Tuning a nanobody against the epsilon subunit of DNA polymerase III

The surface this nanobody covers combines a positively charged helix, a loop with alternating charges and a largely hydrophobic C-terminal tail. It belongs to the epsilon subunit of DNA polymerase III from Bacteroidota, possibly just one domain of it. Every structure and binding effect described here is computed rather than measured.

Target sequence: MQLGREENQWVFYPILPYFSRIFVYYFFIMFAIVDIETTGGAYDTSRITEIAILRHDGQKVIDSYQTLINPKCWIPGFITQLTGIDNQMVRDAPTFEEIADDVRRMTQNAAFVAHNVTFDYGFVRREFGRLDEYFDRDTLCTVRLSRKIFPGYKSYSLGNICRDLQIQHTNHHRAMGDAAATTLLFELLLQHDKQGLLKGWIL

Starting nanobody: QVQLVESGGGLVQAGDSLRLSCAASGRTSSLTLMGWFRQAPGKERERVASILLRSGLTDYADSVKGRFTISRDNAKRTLYLQMNTLKPEDTAVYYCAAQDEDYDEYWGQGTQVTVSS

Predicted starting complex, target first:
């Protein structure tokens, strides 16, 4: 088997093998907390208008990225009323193709984490698909984790669960505001993961 | 909803190799994570190895790193643990386990591995 032999060169710094193991463990699994805004809810016809990504090592945020995105299509008025993002704001913003390298970098070697992850991950995958790229990441859903770790709430929408858990949530419906709230929720989930849903498997 | 059945355990000598298999059946398409755990008599169950099913990213306990390899065959819905250079301290009941996208856990019945010196 090849893995152990390749690791021997890395493990040959034996002065601090315990520290090397700890850093290697956290280095192998990272989290990218993602939130997006879109022109609508239909995956095949809607485009991303804003993205925020917070890269997290399991203890703290270590990098962040946020941008408006020119969706190359019209933003309906009801979306503007919800998000505050209008056609004028995105006209001079980069296209997804122009920022794809940053998204790739921020999500690489990391679990893709979002509140209702099927939505955000589905949109990001479709944007990369339009560039003829297969985007594939392991995902974690803070809605589903919250149902397991904090059962018994009426609603697990980001706004409602943040209110019920007393998590500060500002700039609702903007990507960085929602990503920051999701990050605080994610940290609370890690702190209360007594069953080891995450820490027992990959951390 | 998901059933896991381990096989391949047995009695071997120190230094030998052994390969464990775990056949998964049922609603396996929702599984996100699989792994091997072990429990020696009088000790707590510990994680041996895990694999994220989408990316193939693996992680190992320090005590087995470099000797054990987790892998799977998607077509056969089978998880493997290749155990090389076995030691008496590897003696335990080995359990296959899985987690789905709702973070529900599924466990096999376990298979005994005994390593004699």
């Amino acid at each position: 088997m090849q893995l152990g032999r390749e690791e021997n060169q890395w493990v040959f710094y034996p002065i601090l093998p315990y520290f090397s193991r700890i850093f290697v463990y956290y280095f192998f699994i990272m989290f990218a907390i993602v939130d997006i805004e879109t022109t609508g809810g239909a995956y095949d016809t809607s485009r991303i208008t804003e993205i925020a990504i917070l890269r997290h090592d399991g203890q703290k945020v270590i990098d962040s990225y946020q941008t408006l995105i020119n969706p190359k299509c019209w933003i309906p008025g009801f979306i503007t009323q919800l998000t505050g993002i209008d056609n004028q704001m995105v006209r001079d913003a980069p296209t997804f193709e122009e920022i794809a390298d940053d998204v790739r970098r921020m999500t690489q070697n990391a679990a893709f984490v979002a509140h209702n992850v099927t939505f955000d991950y589905g949109f990001v995958r479709r944007e990369f698909g339009r560039l003829d790229e297969y985007f594939d990441r392991d995902t974690l859903c803070t809605v589903r984790l919250s149902r397991k770790i904090f059962p018994g709430y009426k609603s697990y929408s980001l706004g409602n669960i943040c209110r019920d858990l007393q998590i500060q949530h500002t700039n609702h419906h903007r990507a960085m505001g929602d990503a920051a709230a999701t990050t605080l929720l994610f940290e609370l989930l890690l702190q209360h993961d007594k069953q080891g849903l995450l820490k027992g498997w990959i951390l | 909803q998901v059933q896991l059945v381990e096989s391949g355990g047995g009695l071997v000598q120190a230094g030998d190799s052994l390969r464990l298999s775990c056949a998964a059946s049922g609603r396996t398409s929702s599984l996100t994570l699989m792994g091997w755990f072990r429990q020696a008599p009088g000790k707590e169950r510990e994680r041996v190895a895990s694999i994220l099913l989408r990316s193939g990213l693996t992680d190992y306990a320090d005590s087995v790193k470099g000797r054990f390899t987790i892998s799977r065959d998607n077509a056969k819905r089978t998880l493997y643990l290749q155990m090389n250079t076995l030691k008496p301290e590897d003696t335990a009941v080995y359990y296959c386990a899985a987690q789905d996208e709702d973070y529900d856990e599924y466990w096999g019945q376990g298979t005994q591995v005994t390593v004699s010196s």

Numbering runs sequentially along each chain and follows no antibody scheme. At the start, the binder's CDR2 lies along target D136, R137 and D138, and its CDR3 meets R144, L145 and K148 on the helix. Several binder residues gather around W201 in the target's tail. Each step changes the best design so far and is compared with it.

1. Can I order D102S, in CDR3, without worrying about losing binding? Result: Yes, predicted binding holds about steady. The binder's salt bridge to target R144 becomes a serine hydrogen bond. The pose shifts, costing binder S55 a backbone hydrogen bond to target D138 and binder E101 its close fit against R144. A charge at 102 seems dispensable, but the swap brings no gain and is not kept.

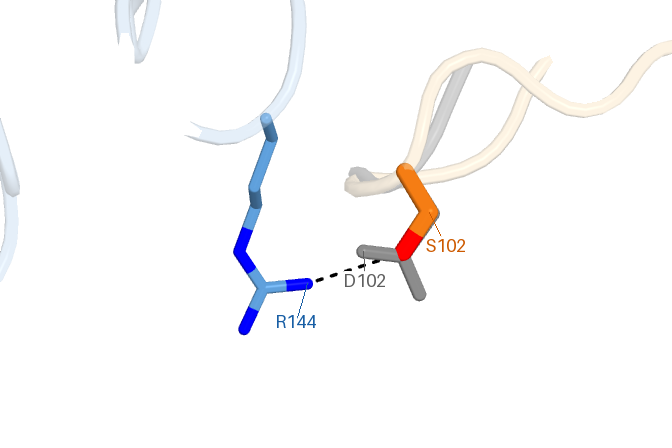
D102S beside target R144, with the old side chain gray, the new one orange and target residues blue. The close-ups each come from a single predicted structure, whose polar contacts are dashed; some don't hold up in repeat predictions, and the text doesn't count them.

2. Does Q99Y, in CDR3, raise, lower or preserve binding to the target? Result: It lowers predicted binding. Binder Q99 hydrogen-bonds to the backbone of target L197 and rests against W201. The variant cannot be placed reliably, perhaps because a rigid ring cannot reproduce the reach of glutamine's amide. Q99 stays.

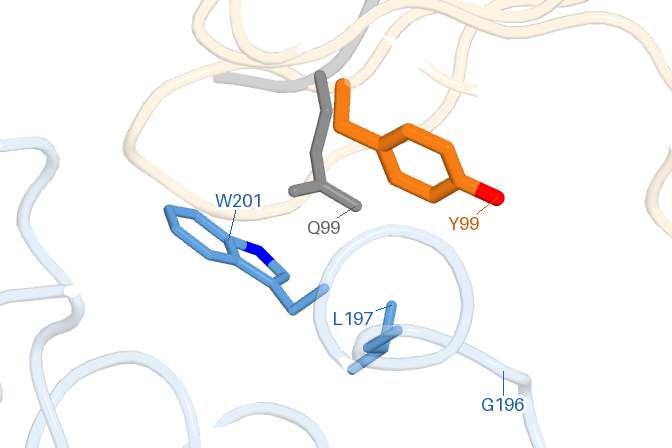
Q99Y with target G196, L197 and W201.

3. What do L33M in CDR1 and A98E in CDR3 together mean for target engagement? Result: Probably weaker engagement. Binder L33 lies against target W201 and I202, while A98 only grazes W201. The new arrangement is uncertain. A more flexible side chain or a charge near this hydrophobic patch could be responsible, and both swaps are dropped.

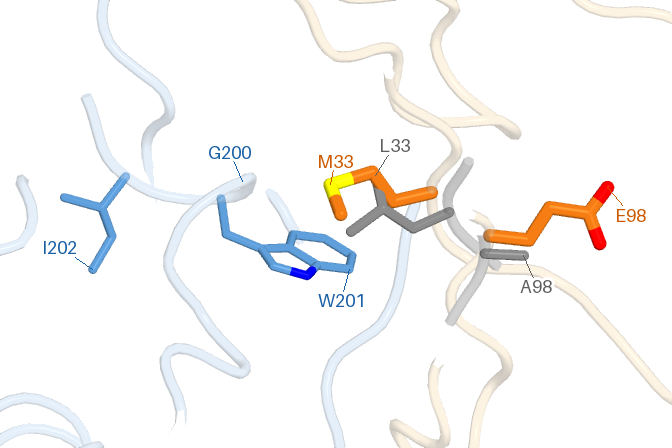
L33M and A98E with target G200, W201 and I202.

4. Can I order L57I in CDR2 with Y103D in CDR3 and keep binding? Result: No, binding likely drops. Binder L57 hardly reaches target I29, whereas Y103 hydrogen-bonds to the backbone of C141 and nestles against R144, L145 and L197. No dependable pose emerges. Losing the ring looks the likelier cause, though the pair cannot establish that, and neither is kept.

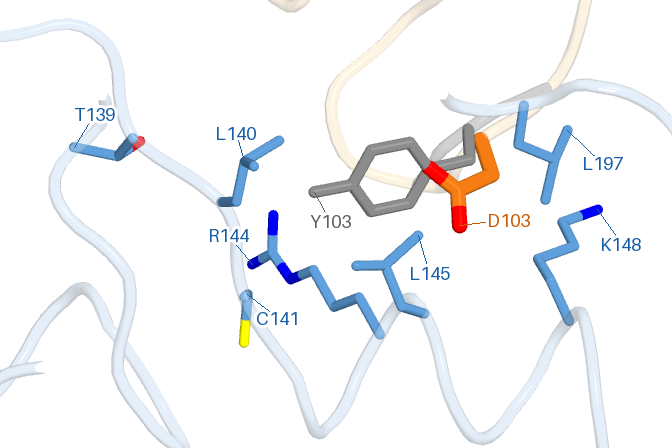
Y103D laid onto the earlier design's pose, with target C141, R144, L145 and L197.

5. Does Y103E alone raise, lower or preserve binding? Result: It lowers predicted binding sharply. Glutamate might seem a good match for target R144 and K148, yet the model finds no convincing placement. The site probably needs tyrosine's broad face against the target's leucines and its hydrogen bond to C141. Y103 stays.

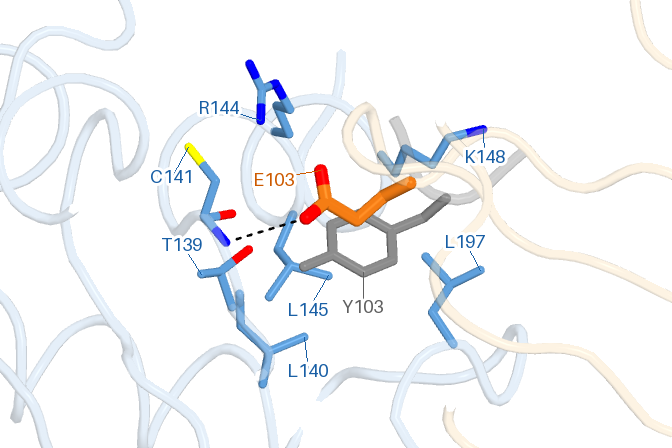
Y103E with target C141, R144, L145, K148 and L197.

6. What is the consequence of S55Y, in CDR2, for engagement? Result: Probably much weaker engagement. Binder S55 hydrogen-bonds to target D138 through both its backbone and its hydroxyl. A stiff aromatic ring may be unable to preserve that geometry, although the variant's position is too uncertain to tell. The swap is discarded.

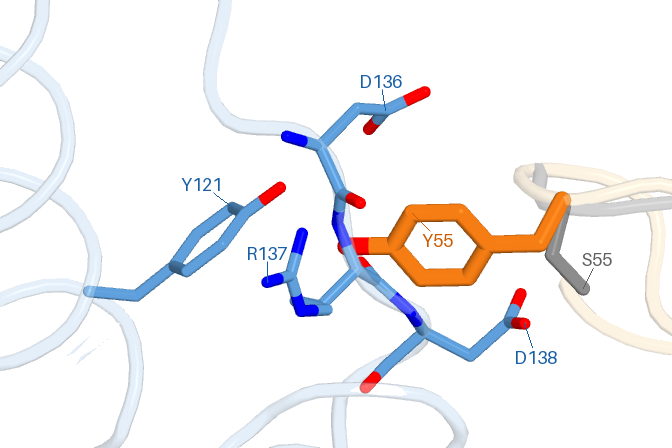
S55Y laid onto the earlier design's pose, with target Y121, D136, R137 and D138.

7. Can I safely order S50I in CDR2 with E101F in CDR3? Result: No, binding is expected to fall. Binder S50 hydrogen-bonds to the backbone of target W201, and E101 forms a salt bridge with R144. Neither hydrophobic replacement can supply those polar interactions, and the complex is left poorly defined. Either could explain the drop, and both are set aside.

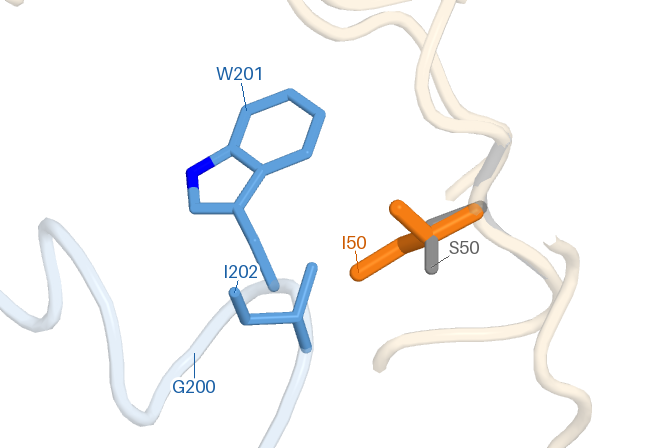
S50I laid onto the earlier design's pose, with target G200, W201 and I202.

8. Does S50I by itself raise, lower or preserve binding? Result: It probably lowers predicted binding, though with some doubt. Again there is no trustworthy pose. Losing the hydroxyl that reaches the target's W201 backbone may account for part of the previous result, leaving the effect of E101F unknown. S50 stays.

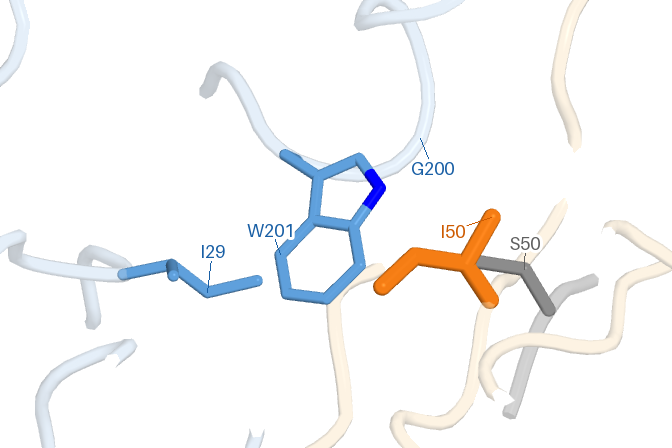
S50I with target I29, G200 and W201.

9. How do D102Q and Y103D, neighbors in CDR3, affect engagement? Result: Probably much weaker engagement. The binder gives up both a salt bridge to target R144 and the tyrosine beside it, and it finds no clear placement. Since serine is tolerated at 102 and glutamate is costly at 103, suspicion falls mainly on Y103D. Neither carries forward.

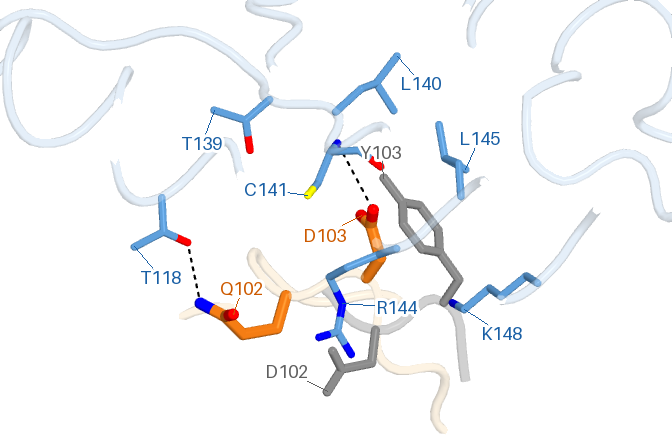
D102Q and Y103D with target C141, R144, L145 and K148.

10. Can I order S55N with Y103L without losing binding? Result: No, binding likely drops a great deal. Asparagine remains polar and leucine remains hydrophobic, but neither need reproduce the original fit, with binder S55 at target D138 and Y103 at C141 and L145. Without a reliable pose the two effects cannot be separated, and both swaps are dropped.

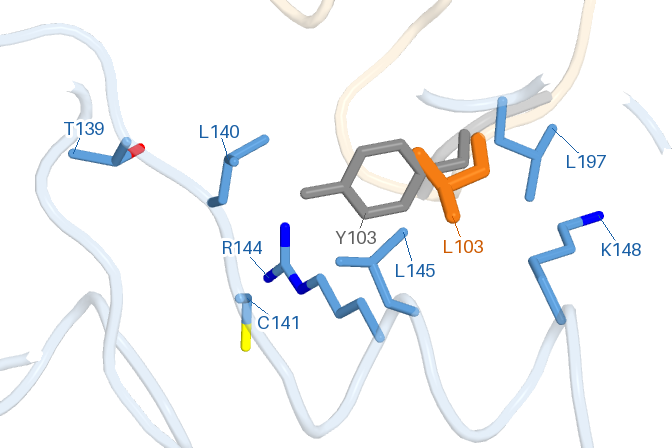
Y103L laid onto the earlier design's pose, with target C141, R144, L145 and L197.

11. Does Y103N raise, lower or preserve binding? Result: It lowers predicted binding steeply, leaving no well-defined complex. Asparagine is neutral, so the trouble at binder position 103 appears to go beyond added charge. It can hydrogen-bond, but lacks the ring that lies against target R144, L145 and L197. The starting design remains the best design so far.

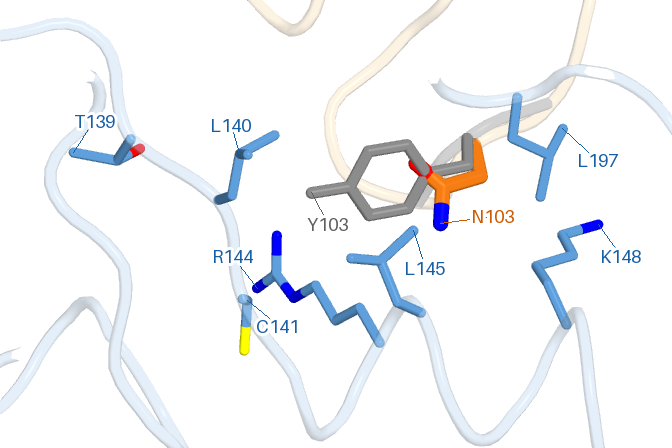
Y103N laid onto the earlier design's pose, with target C141, R144, L145 and L197.

12. What does L52T, in CDR2, do to engagement? Result: Probably stronger engagement. Binder L52 touches target D138 and I202. Threonine gives up I202 but stays against D138 and adds a hydrogen bond to it. A hydroxyl plausibly suits this carboxylate better than a purely hydrocarbon side chain. The design with T52 becomes the best design so far.

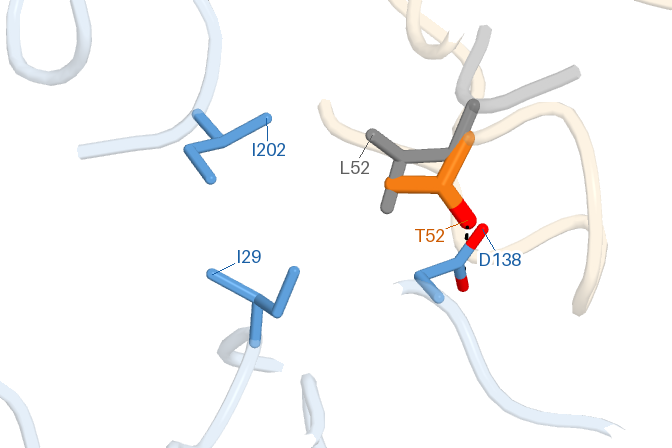
L52T with target I29, D138 and I202.

13. Can I order R54E, in CDR2, and keep binding? Result: No, predicted binding falls heavily. Binder R54 lies along target D136 to D138, with a salt bridge to D136, a hydrogen bond to Y121 and a backbone hydrogen bond to D138. It also sits near the like-charged R125. Glutamate yields no credible pose, possibly because the two target aspartates repel it, and is not kept.

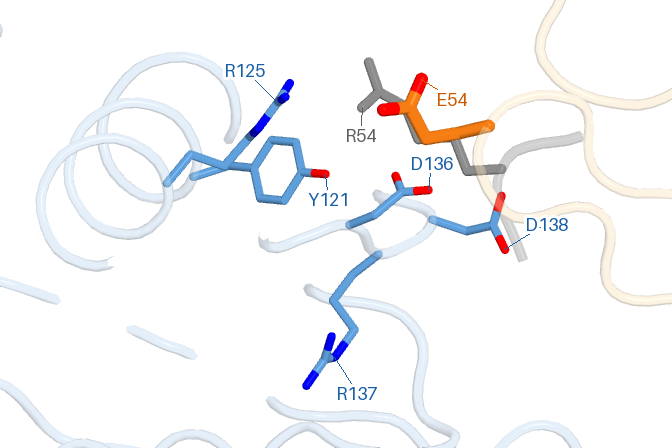
R54E with target Y121, R125, D136, R137 and D138.

14. Does S55R with D102S raise, lower or preserve binding? Result: It lowers predicted binding greatly. The binder loses the S55 hydroxyl at target D138 and the D102 salt bridge to R144, and its placement becomes uncertain. D102S was tolerated earlier, and a new arginine next to binder R54 might crowd positive charges together, but neither swap is isolated here. Both are dropped.

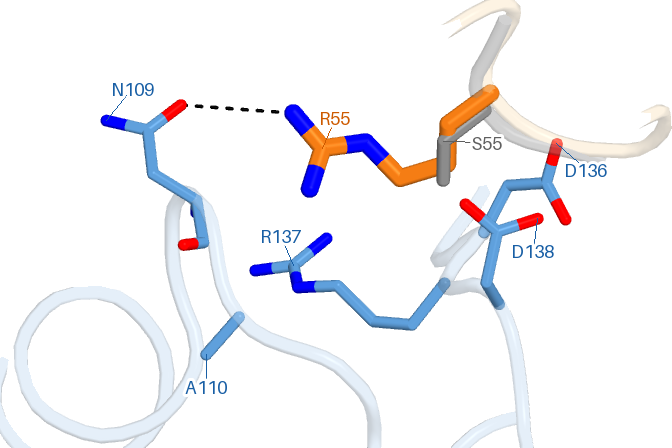
S55R with target N109, A110, D136, R137 and D138.

15. What is the consequence of L57Q, in CDR2, for engagement? Result: Probably no real change. In the best design so far, binder L57 leans on target F27 and I29. Glutamine merely brushes I29 and D138, and binder R54 loses its backbone hydrogen bond to D138. The contacts do not explain why these losses cost so little. L57 stays.

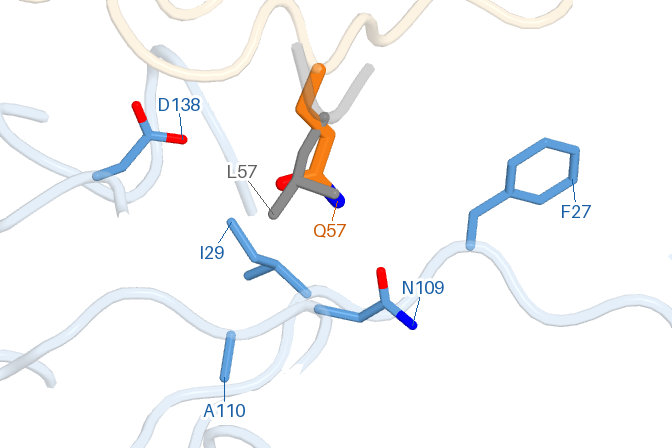
L57Q with target F27, I29 and D138.

16. Can I order R54I without worrying about losing binding? Result: Yes, binding is predicted to improve. Isoleucine keeps the fit along target D136, R137 and D138 and the backbone hydrogen bond to D138. It gives up the D136 salt bridge and the Y121 hydrogen bond, but also removes the positive charge near R125. Given the R54E result, a neutral side chain seems to suit this spot among mixed charges. I54 joins T52 in the best design so far.

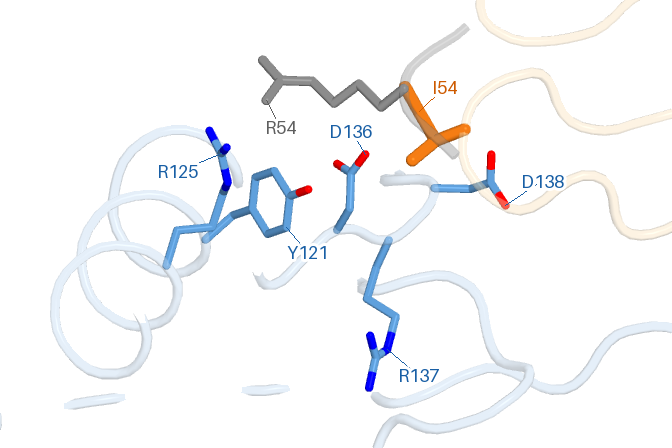
R54I with target Y121, R125, D136, R137 and D138.

17. Does S55R with D59L, both in CDR2, raise, lower or preserve binding? Result: It raises predicted binding greatly. Binder D59 trades a salt bridge with target R5 for leucine's hydrophobic contact with F28, I29, W201, I202 and L203. Binder R55 loses the serine's side-chain hydrogen bond to target D138 but keeps the backbone one, and it forms a salt bridge with D136 despite the nearby positive R137. The pose shifts: binder R47 now hydrogen-bonds to the backbone of target K199 and I202, L33 moves from I202 toward G200, and F37 and R47 no longer rest on W201. Arginine may fit at 55 now that R54 is gone, or L59 may supply most of the gain. Neither swap is tested alone, and both are kept.

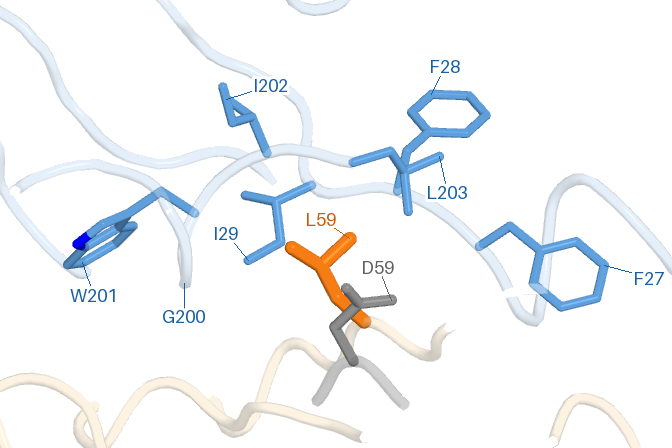
D59L with target F28, I29, W201, I202 and L203.

The best design overall carries L52T, R54I, S55R and D59L, all in CDR2. Its predicted binding is far better than that of the start, and its interface is modelled with confidence.

Final nanobody: QVQLVESGGGLVQAGDSLRLSCAASGRTSSLTLMGWFRQAPGKERERVASITLIRGLTLYADSVKGRFTISRDNAKRTLYLQMNTLKPEDTAVYYCAAQDEDYDEYWGQGTQVTVSS

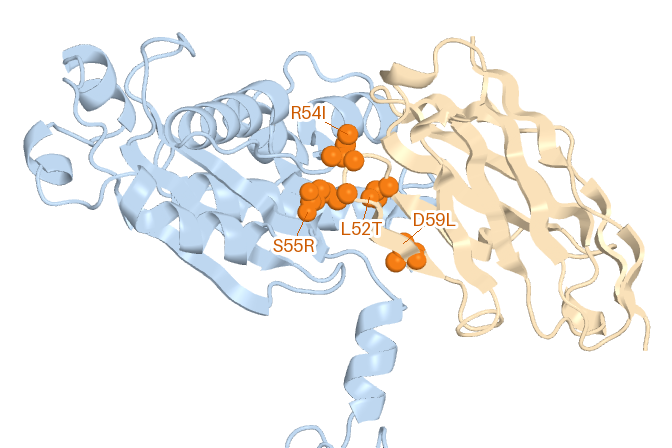
The whole final complex, with the target pale blue, the binder pale orange and the side chains that differ from the start as orange spheres.

Against the target's helix, the predictions favor tyrosine at binder position 103, bonded to the C141 backbone and lying against L140, R144 and L145. Every variant that replaces it is predicted to bind less well. Binder D102 and D104 complement target R144 and K148, although serine at 102 was tolerated in the starting design.

Along target D136 to D138, the predictions favor a hydroxyl at binder position 52 and a neutral, hydrophobic side chain at 54, with the binder's backbone hydrogen-bonded to D138. Avoid glutamate at 54. Position 55 appears to depend on context: tyrosine fares poorly, and arginine is favored only in the design that also carries I54 and L59.

At the target's tail, the best prediction places leucine at binder position 59, between W201 to L203 and the F28 and I29 patch, with L33 also against W201. Binder R47, S50 and Q99 provide polar partners for the target's backbone there. The predictions argue against tyrosine at 99 and, less firmly, against isoleucine at 50.